Researcher: A tryptophan on one of the target's helices is the most distinctive residue of this site. The target is a TPM domain-containing protein from Streptomyces, possibly just one domain of it.

Target sequence: MIAAGSAVAGSIVTGWFTRSAGQRQAAAARHAGDRQADALLATVQATLDDQRRARAIDRRRQVYLEFTEAAHQVFVQGRTTPEHVARLTHMSWAVGLVGPRSVDDAADALCQEVSSLTGESLSFDEDRVASLYFAFQESARRALDENIP

Starting design, a 74-residue minibinder: MSEEEIYEKYIEAFKEFRRLAKKYIEENGLSGDSEEIEDLLEFLEAMYEEAEEIVEDPSEESLEKYMEMVKELE

This is the structural model for those sequences.
């Protein structure tokens, strides 16, 4: 009976340690799962933020390209027409919507110069218009190299 | 109404639209990544399509359509 009593006590102690280890492992697994869930949520949020930024950059790039094309048509024609002024003016406004202000200011300056020459066939100051065009292109290039504000 | 008067009124309406849109952006603190900017860009494209009609065939009807679009921004 003495040997049987010691075996039972040993089994109880061993069983308690085994259950305690399992409980600690389960708790550690739950904490790891919580940390994985938190990390996943942070990654999803960062990914959604990056996608929003990429779409805004693509939108900005497209608007700048359309304004550049409209301005280029003025150079190709060597004069202004109501159609050229209308297109450039609307595109200058689209530039203002996507920003930033430095690019909006450059687009406005070019648009104002071209619009001041509105009429049938007007000669315009090619050097001044070209200078404003390149100022816009430089401002646009810098803005596309930076994050959207 | 003469074609010249139609062009003058179109230019005045466009300037008013530009002013209202810039004011709207400032008052609402819109940024380049907001959905409202995308909606304004789509509205601007529609405005341009109507402006093309005025430029190609100036008429009181086409001008009136354009002016109604400007008032929608108010």
């Amino acid at each position: 009976m003495i040997a049987a009593g010691s075996a039972v006590a040993g089994s109880i102690v061993t069983g308690w340690f085994t259950r305690s280890a399992g409980q600690r492992q389960a708790a550690a697994a739950r904490h790891a799962g919580d940390r994985q869930a938190d990390a996943l949520l942070a990654t999803v949020q960062a990914t959604l933020d990056d996608q929003r930024r990429a779409r805004a950059i693509d939108r900005r790039r497209q608007v700048y390209l359309e304004f550049t094309e409209a301005a280029h048509q003025v150079f190709v024609q060597g004069r202004t027409t109501p159609e050229h002024v209308a297109r450039l003016t609307h595109m200058s406004w689209a530039v203002g919507l996507v920003g930033p202000r430095s690019v909006d200011d450059a687009a406005d300056a070019l648009c104002q110069e071209v619009s001041s020459l509105t009429g049938e066939s007007l000669s315009f100051d090619e050097d001044r218009v070209a200078s404003l065009y390149f100022a816009f292109q430089e401002s646009a290039r810098r803005a596309l190299d930076e994050n959207i504000p | 109404m003469s074609e010249e008067e139609i062009y003058e009124k179109y230019i005045e309406a466009f300037k008013e639209f530009r002013r209202l849109a810039k004011k709207y952006i400032e008052e609402n603190g819109l940024s380049g990544d907001s959905e409202e900017i995308e909606d304004l860009l789509e509205f601007l494209e529609a405005m341009y399509e109507e402006a093309e009609e005025i430029v190609e065939d100036p008429s009181e009807e086409s001008l009136e359509k354009y002016m109604e679009m400007v008032k929608e921004l108010e």

Modeller: Every structure and binding change here is computed, and none is confirmed by measurement. Each mutant is compared with the template, the best design so far. The starting design cannot be placed reliably on the target.

Researcher: Is E38D favourable for binding?

Modeller: It looks neutral in the prediction. It shortens an acidic side chain on binder helix 2, and the pose stays uncertain.

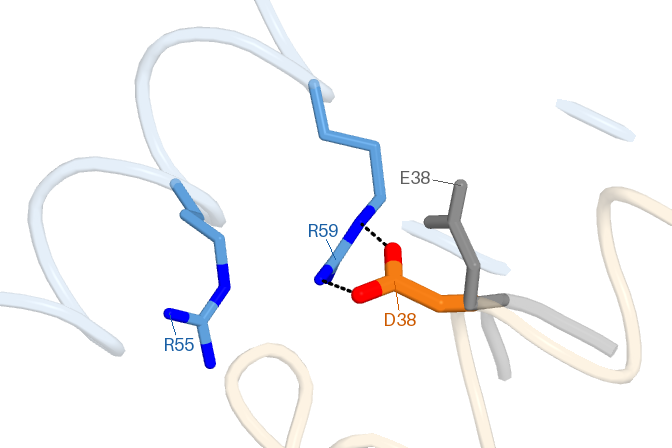
E38D near target Arg55 and Arg59, with the old side chain gray, the new one orange and target residues blue. Dashes in these pictures mark polar contacts in a single prediction; the text follows the consensus of the predictions, so the two can differ.

Researcher: What does M47N do to engagement?

Modeller: Predicted engagement is weaker. A hydrophobic residue on helix 2 turns polar, but without a reliable pose, contacts cannot explain the loss.

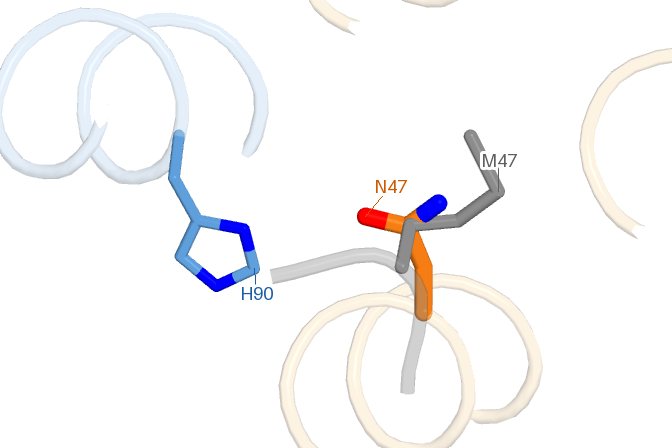
M47N with target His90.

Researcher: How would E45I change engagement?

Modeller: It is expected to weaken it. Helix 2 trades an acid for a branched hydrocarbon, and again neither pose is trustworthy.

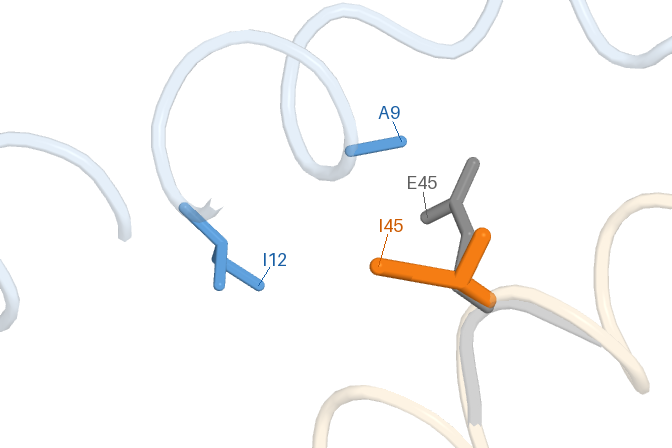
E45I with target Ala9 and Ile12, the old binder laid onto the new pose.

Researcher: Is V55H an upgrade?

Modeller: No, it is computed as a sideways move. Histidine late in helix 2 leaves the placement unresolved, so the starting design remains the template.

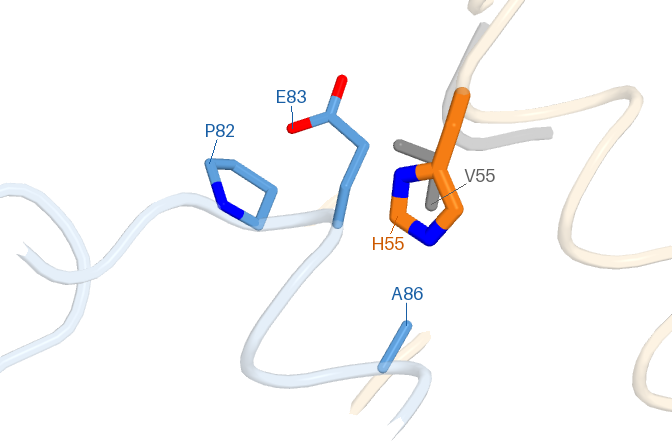
V55H with target Pro82, Glu83 and Ala86.

Researcher: Is L41F/L44G predicted to bind more strongly?

Modeller: Yes, far more strongly, and it becomes the template. The binder now has a defined pose. On helix 2, Phe41 nestles among target Arg59, Val63, Ala94, Leu97 and Val98, a mostly hydrophobic patch suited to an aromatic ring. Binder Gly44 just grazes target His90 and Trp93, perhaps leaving them room. This mutant alone cannot divide the credit.

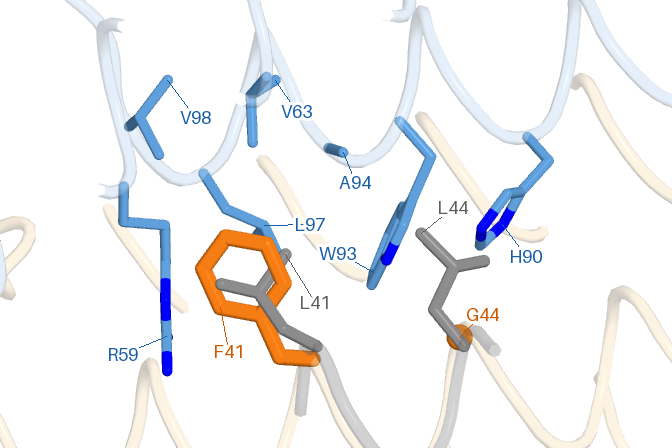
L41F/L44G with target Arg59, Val63, His90, Trp93, Ala94, Leu97 and Val98.

Researcher: Does I11P leave binding unchanged?

Modeller: No, predicted binding falls sharply. Ile11 on binder helix 1 rests against target Ser115, while proline only brushes Ser115 and Val85. Binder Tyr10 gains contact with target Ala86 but loses its hydrogen bond to Thr89. Proline, lacking a backbone NH, probably distorts the helix.

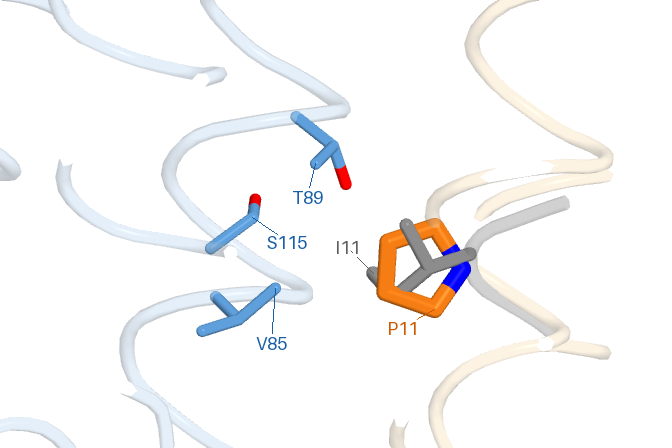
I11P with target Val85, Thr89 and Ser115.

Researcher: Is I37M favourable or unfavourable?

Modeller: Unfavourable, as modelled. Ile37 on binder helix 2 leans on target Leu97. Methionine finds no lasting contact and the binder sits differently, suggesting that isoleucine's branched shape helps hold the pose.

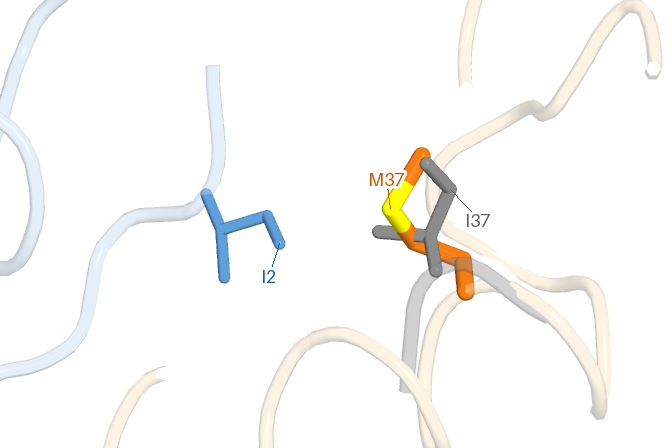
I37M with target Ile2, the old binder laid onto the new pose.

Researcher: What consequence do you predict for F41E?

Modeller: Probably weaker engagement. Glutamate forms a salt bridge with target Arg59 and still touches Leu97, but gives up the ring's contacts with Val63, Ala94 and Val98. The charge pair apparently cannot repay the lost hydrophobic burial.

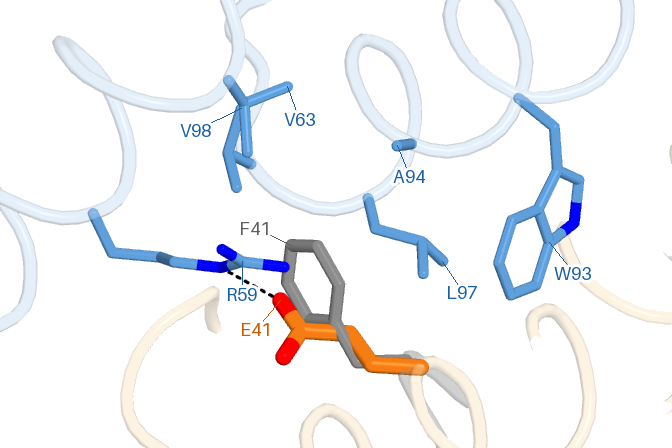
F41E with target Arg59, Val63, Trp93, Ala94, Leu97 and Val98.

Researcher: How would Y48K affect engagement?

Modeller: It is predicted to weaken it greatly. Tyr48 on binder helix 2 covers target Ala86, Arg87 and His90. Lysine keeps the His90 contact but brings a positive charge near Arg87, which likely repels it. Binder Tyr10 picks up Ala86, while binder Leu40 leaves target Trp93.

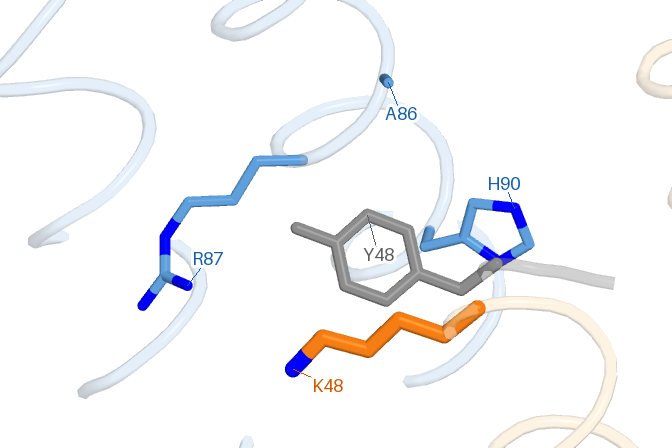
Y48K with target Ala86, Arg87 and His90.

Researcher: Is E45Q an upgrade on the template?

Modeller: No, it's a large predicted downgrade. Binder Glu45 hydrogen-bonds to target His90, which glutamine hardly reaches, although binder Tyr10 gains contact with target Ala86. The two side chains are similar in size, so the charged carboxylate seems to matter.

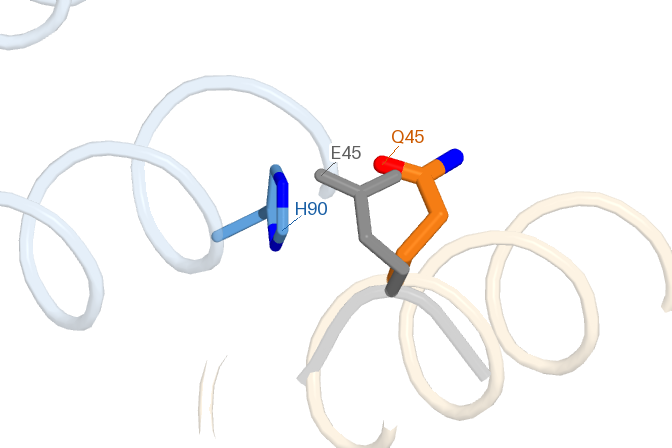
E45Q with target His90.

Researcher: Is F17W predicted to bind more strongly?

Modeller: No, much more weakly. Either ring on binder helix 1 meets target Trp93, but with tryptophan the pose shifts. Binder Glu38 gains contact with target Arg59, and binder Leu40 loses Trp93. The larger ring may crowd a close fit.

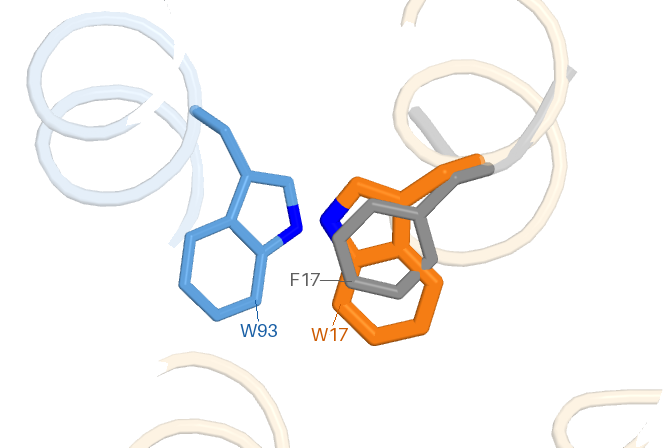
F17W with target Trp93, the old binder laid onto the new pose.

Researcher: Does I37A leave binding as it is?

Modeller: No, computed binding drops steeply, and the pose becomes uncertain. Alanine is presumably too short to replace isoleucine against target Leu97. Together with the methionine result, this suggests that both reach and shape count.

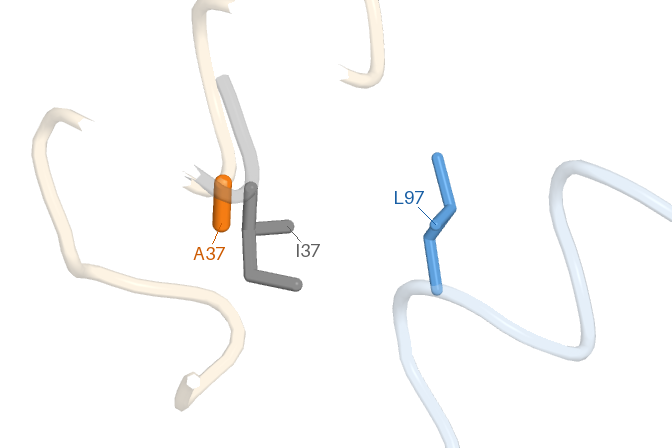
I37A with target Leu97, the mutant laid onto the earlier pose.

Researcher: Is F17L/G44Q favourable?

Modeller: It is predicted to be unfavourable. Binder Leu17 still touches target Trp93, while Gln44 presses on Trp93 and hydrogen-bonds to the backbone of target His90. Binder Phe14 gains His90, and binder Phe43 and Met47 gain Trp93. However, binder Leu40 loses Trp93 and Glu45 loses its His90 hydrogen bond. Those losses may outweigh the gains, but neither substitution can be blamed alone.

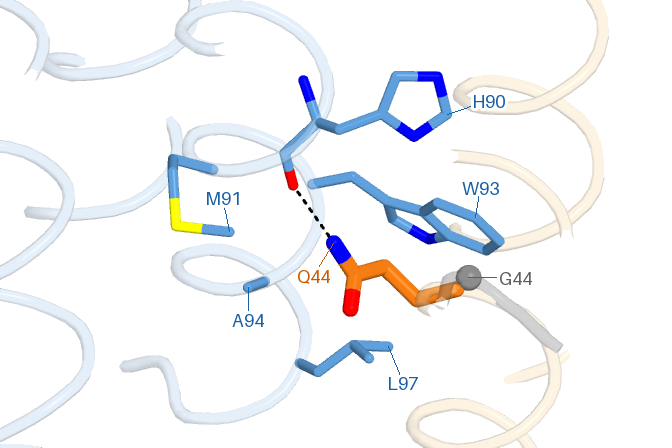
G44Q with target His90, Met91, Trp93, Ala94 and Leu97.

Researcher: What follows for engagement from F41V?

Modeller: Far weaker engagement is expected, with no dependable pose. Valine is hydrophobic, but probably too short to span the patch from target Arg59 to Val98. Even glutamate, which reaches Arg59, costs less.

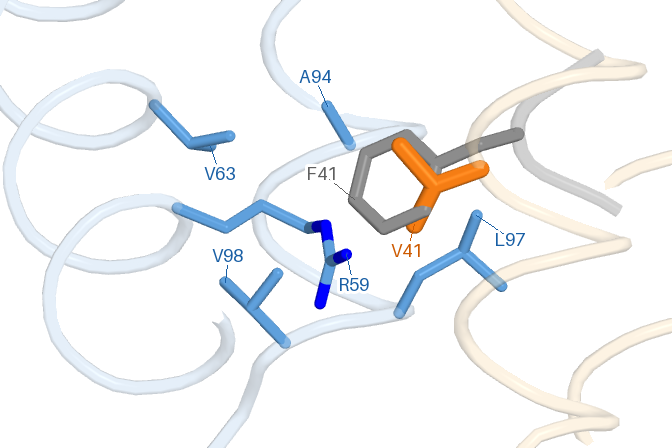
F41V with target Arg59, Val63, Ala94, Leu97 and Val98.

Researcher: How would F17Y/E45I change engagement?

Modeller: It weakens it severely in the model, and the placement becomes unreliable. A hydroxyl is added to the ring that meets target Trp93, and isoleucine cannot make Glu45's hydrogen bond to target His90. Either could be responsible.

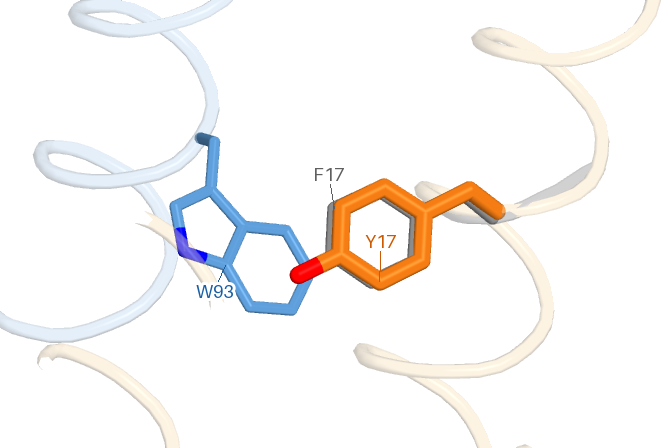
F17Y with target Trp93, the mutant laid onto the earlier pose.

Researcher: Is R18K an upgrade?

Modeller: Yes, a predicted upgrade, and it is carried into the template. Like arginine, lysine on binder helix 1 hydrogen-bonds to the backbone of target Ser92 and forms salt bridges with Asp104 and Asp108. It trades packing against Asp108 for packing against Trp93, and binder Lys22 gains a salt bridge to Asp108. The slimmer side chain may let both lysines share this acidic patch.

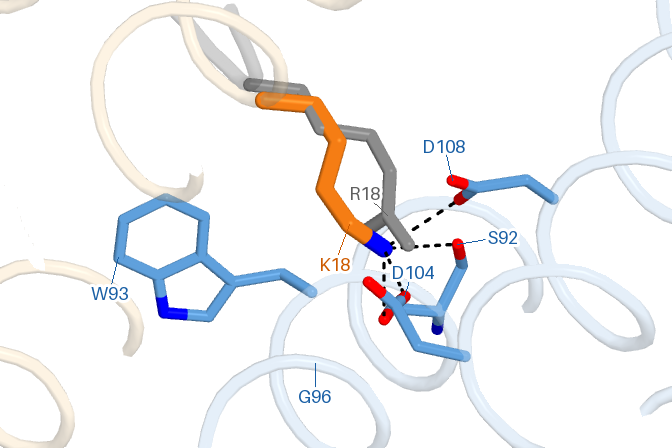
R18K with target Ser92, Trp93, Gly96, Asp104 and Asp108.

Researcher: Is A21Q predicted to bind more strongly?

Modeller: Yes, it appears to, and it joins the template. Ala21 on binder helix 1 touches only target Trp93. Glutamine keeps that contact, extends to Gly96 and Leu97, and hydrogen-bonds to the Trp93 backbone. Binder Tyr7 also gains target Leu117, Leu122 and a hydrogen bond to the Ser115 backbone. These gains seem to outweigh binder Lys18 losing its Trp93 contact and Asp108 salt bridge, and Lys22 its bridge to target Asp104.

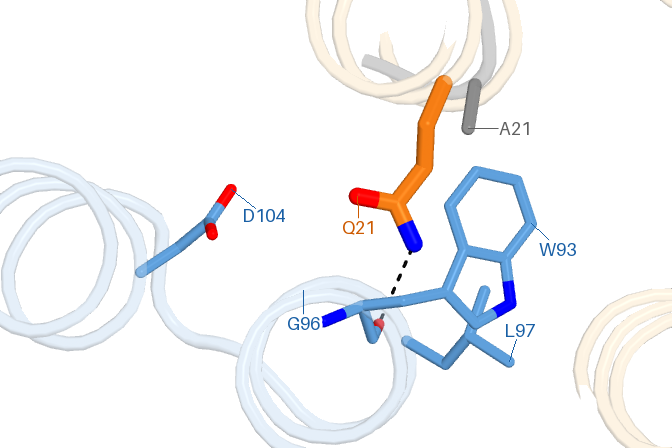
A21Q with target Trp93, Gly96, Leu97 and Asp104.

Researcher: Does E38Y leave binding unchanged?

Modeller: Yes, essentially unchanged in the prediction, so the template stays. Binder Glu38 forms a salt bridge with target Arg59, whereas tyrosine lies against it, perhaps a fair exchange. Binder Tyr7 loses target Leu117 and Leu122, and binder Glu8 loses Leu117, without evident net cost.

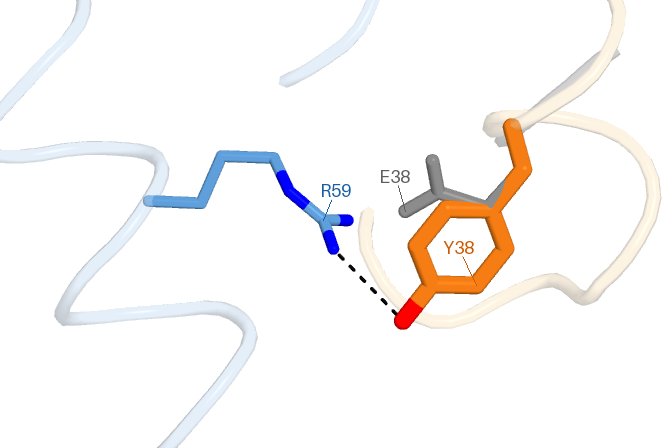
E38Y with target Arg59.

Researcher: Is G32M/E56H favourable or unfavourable?

Modeller: Neither; it is modelled as neutral and is not kept. Gly32, in a binder loop, skims target Ala56, Leu97 and Val98, while methionine settles against Ala56, Ile57, Arg60 and Val98. On helix 2, His56 turns a faint contact with target Glu83 into packing and a hydrogen bond. Binder Phe14 gains target Trp93, but binder Leu73 loses it, and binder Glu26 loses its salt bridge to target Arg101. Gains and losses may cancel.

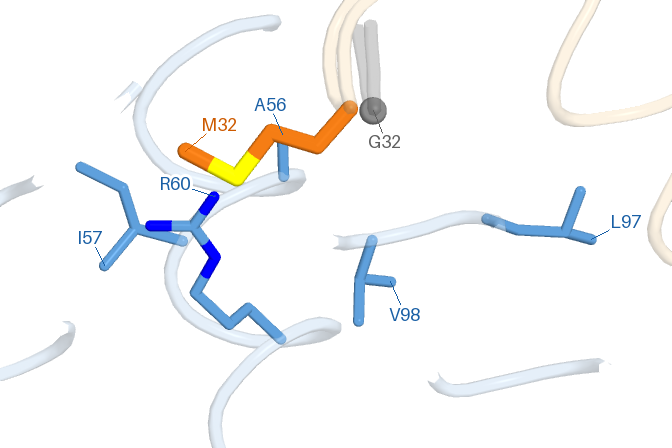
G32M with target Ala56, Ile57, Arg60, Leu97 and Val98.

Researcher: Which design is best overall?

Modeller: The one carrying R18K/A21Q/L41F/L44G. It is predicted to bind far better than the start, with a confidently modelled interface.

Final sequence: MSEEEIYEKYIEAFKEFKRLQKKYIEENGLSGDSEEIEDLFEFGEAMYEEAEEIVEDPSEESLEKYMEMVKELE

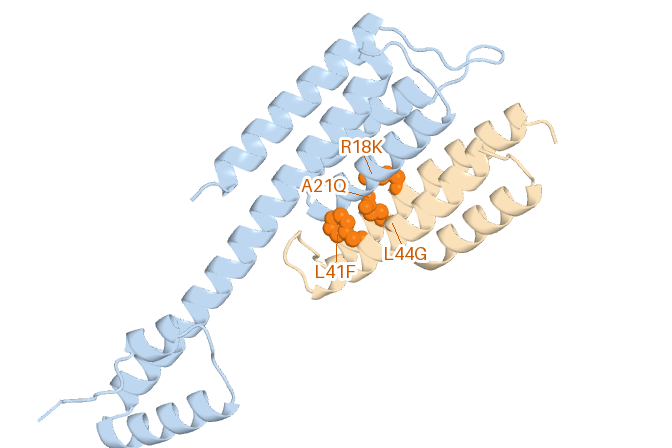
The final complex, with the target pale blue, the binder pale orange and side chains that differ from the start as orange spheres.

Researcher: What does this target want from a binder?

Modeller: The predictions favor a close hydrophobic fit around target Trp93 and Leu97. On binder helix 2, that means Phe41 in the patch lined by target Val63, Ala94, Leu97 and Val98, with branched Ile37 against Leu97. Gly44 accompanies them, though its own contribution is never isolated. Acidic Glu45 partners target His90, and aromatic Tyr48 covers target Ala86 and Arg87.

On helix 1, they favor Phe17 against target Trp93, Gln21 reaching the Trp93 backbone, and lysines at 18 and 22 facing target Asp104, Asp105 and Asp108. Binder position 38 accepts glutamate or tyrosine.

They disfavor proline at binder position 11, tryptophan at 17, alanine or methionine at 37, a small or acidic residue at 41, loss of the acid at 45, and positive charge at 48 beside target Arg87. Extra contacts bring no assured predicted gain when existing ones are lost.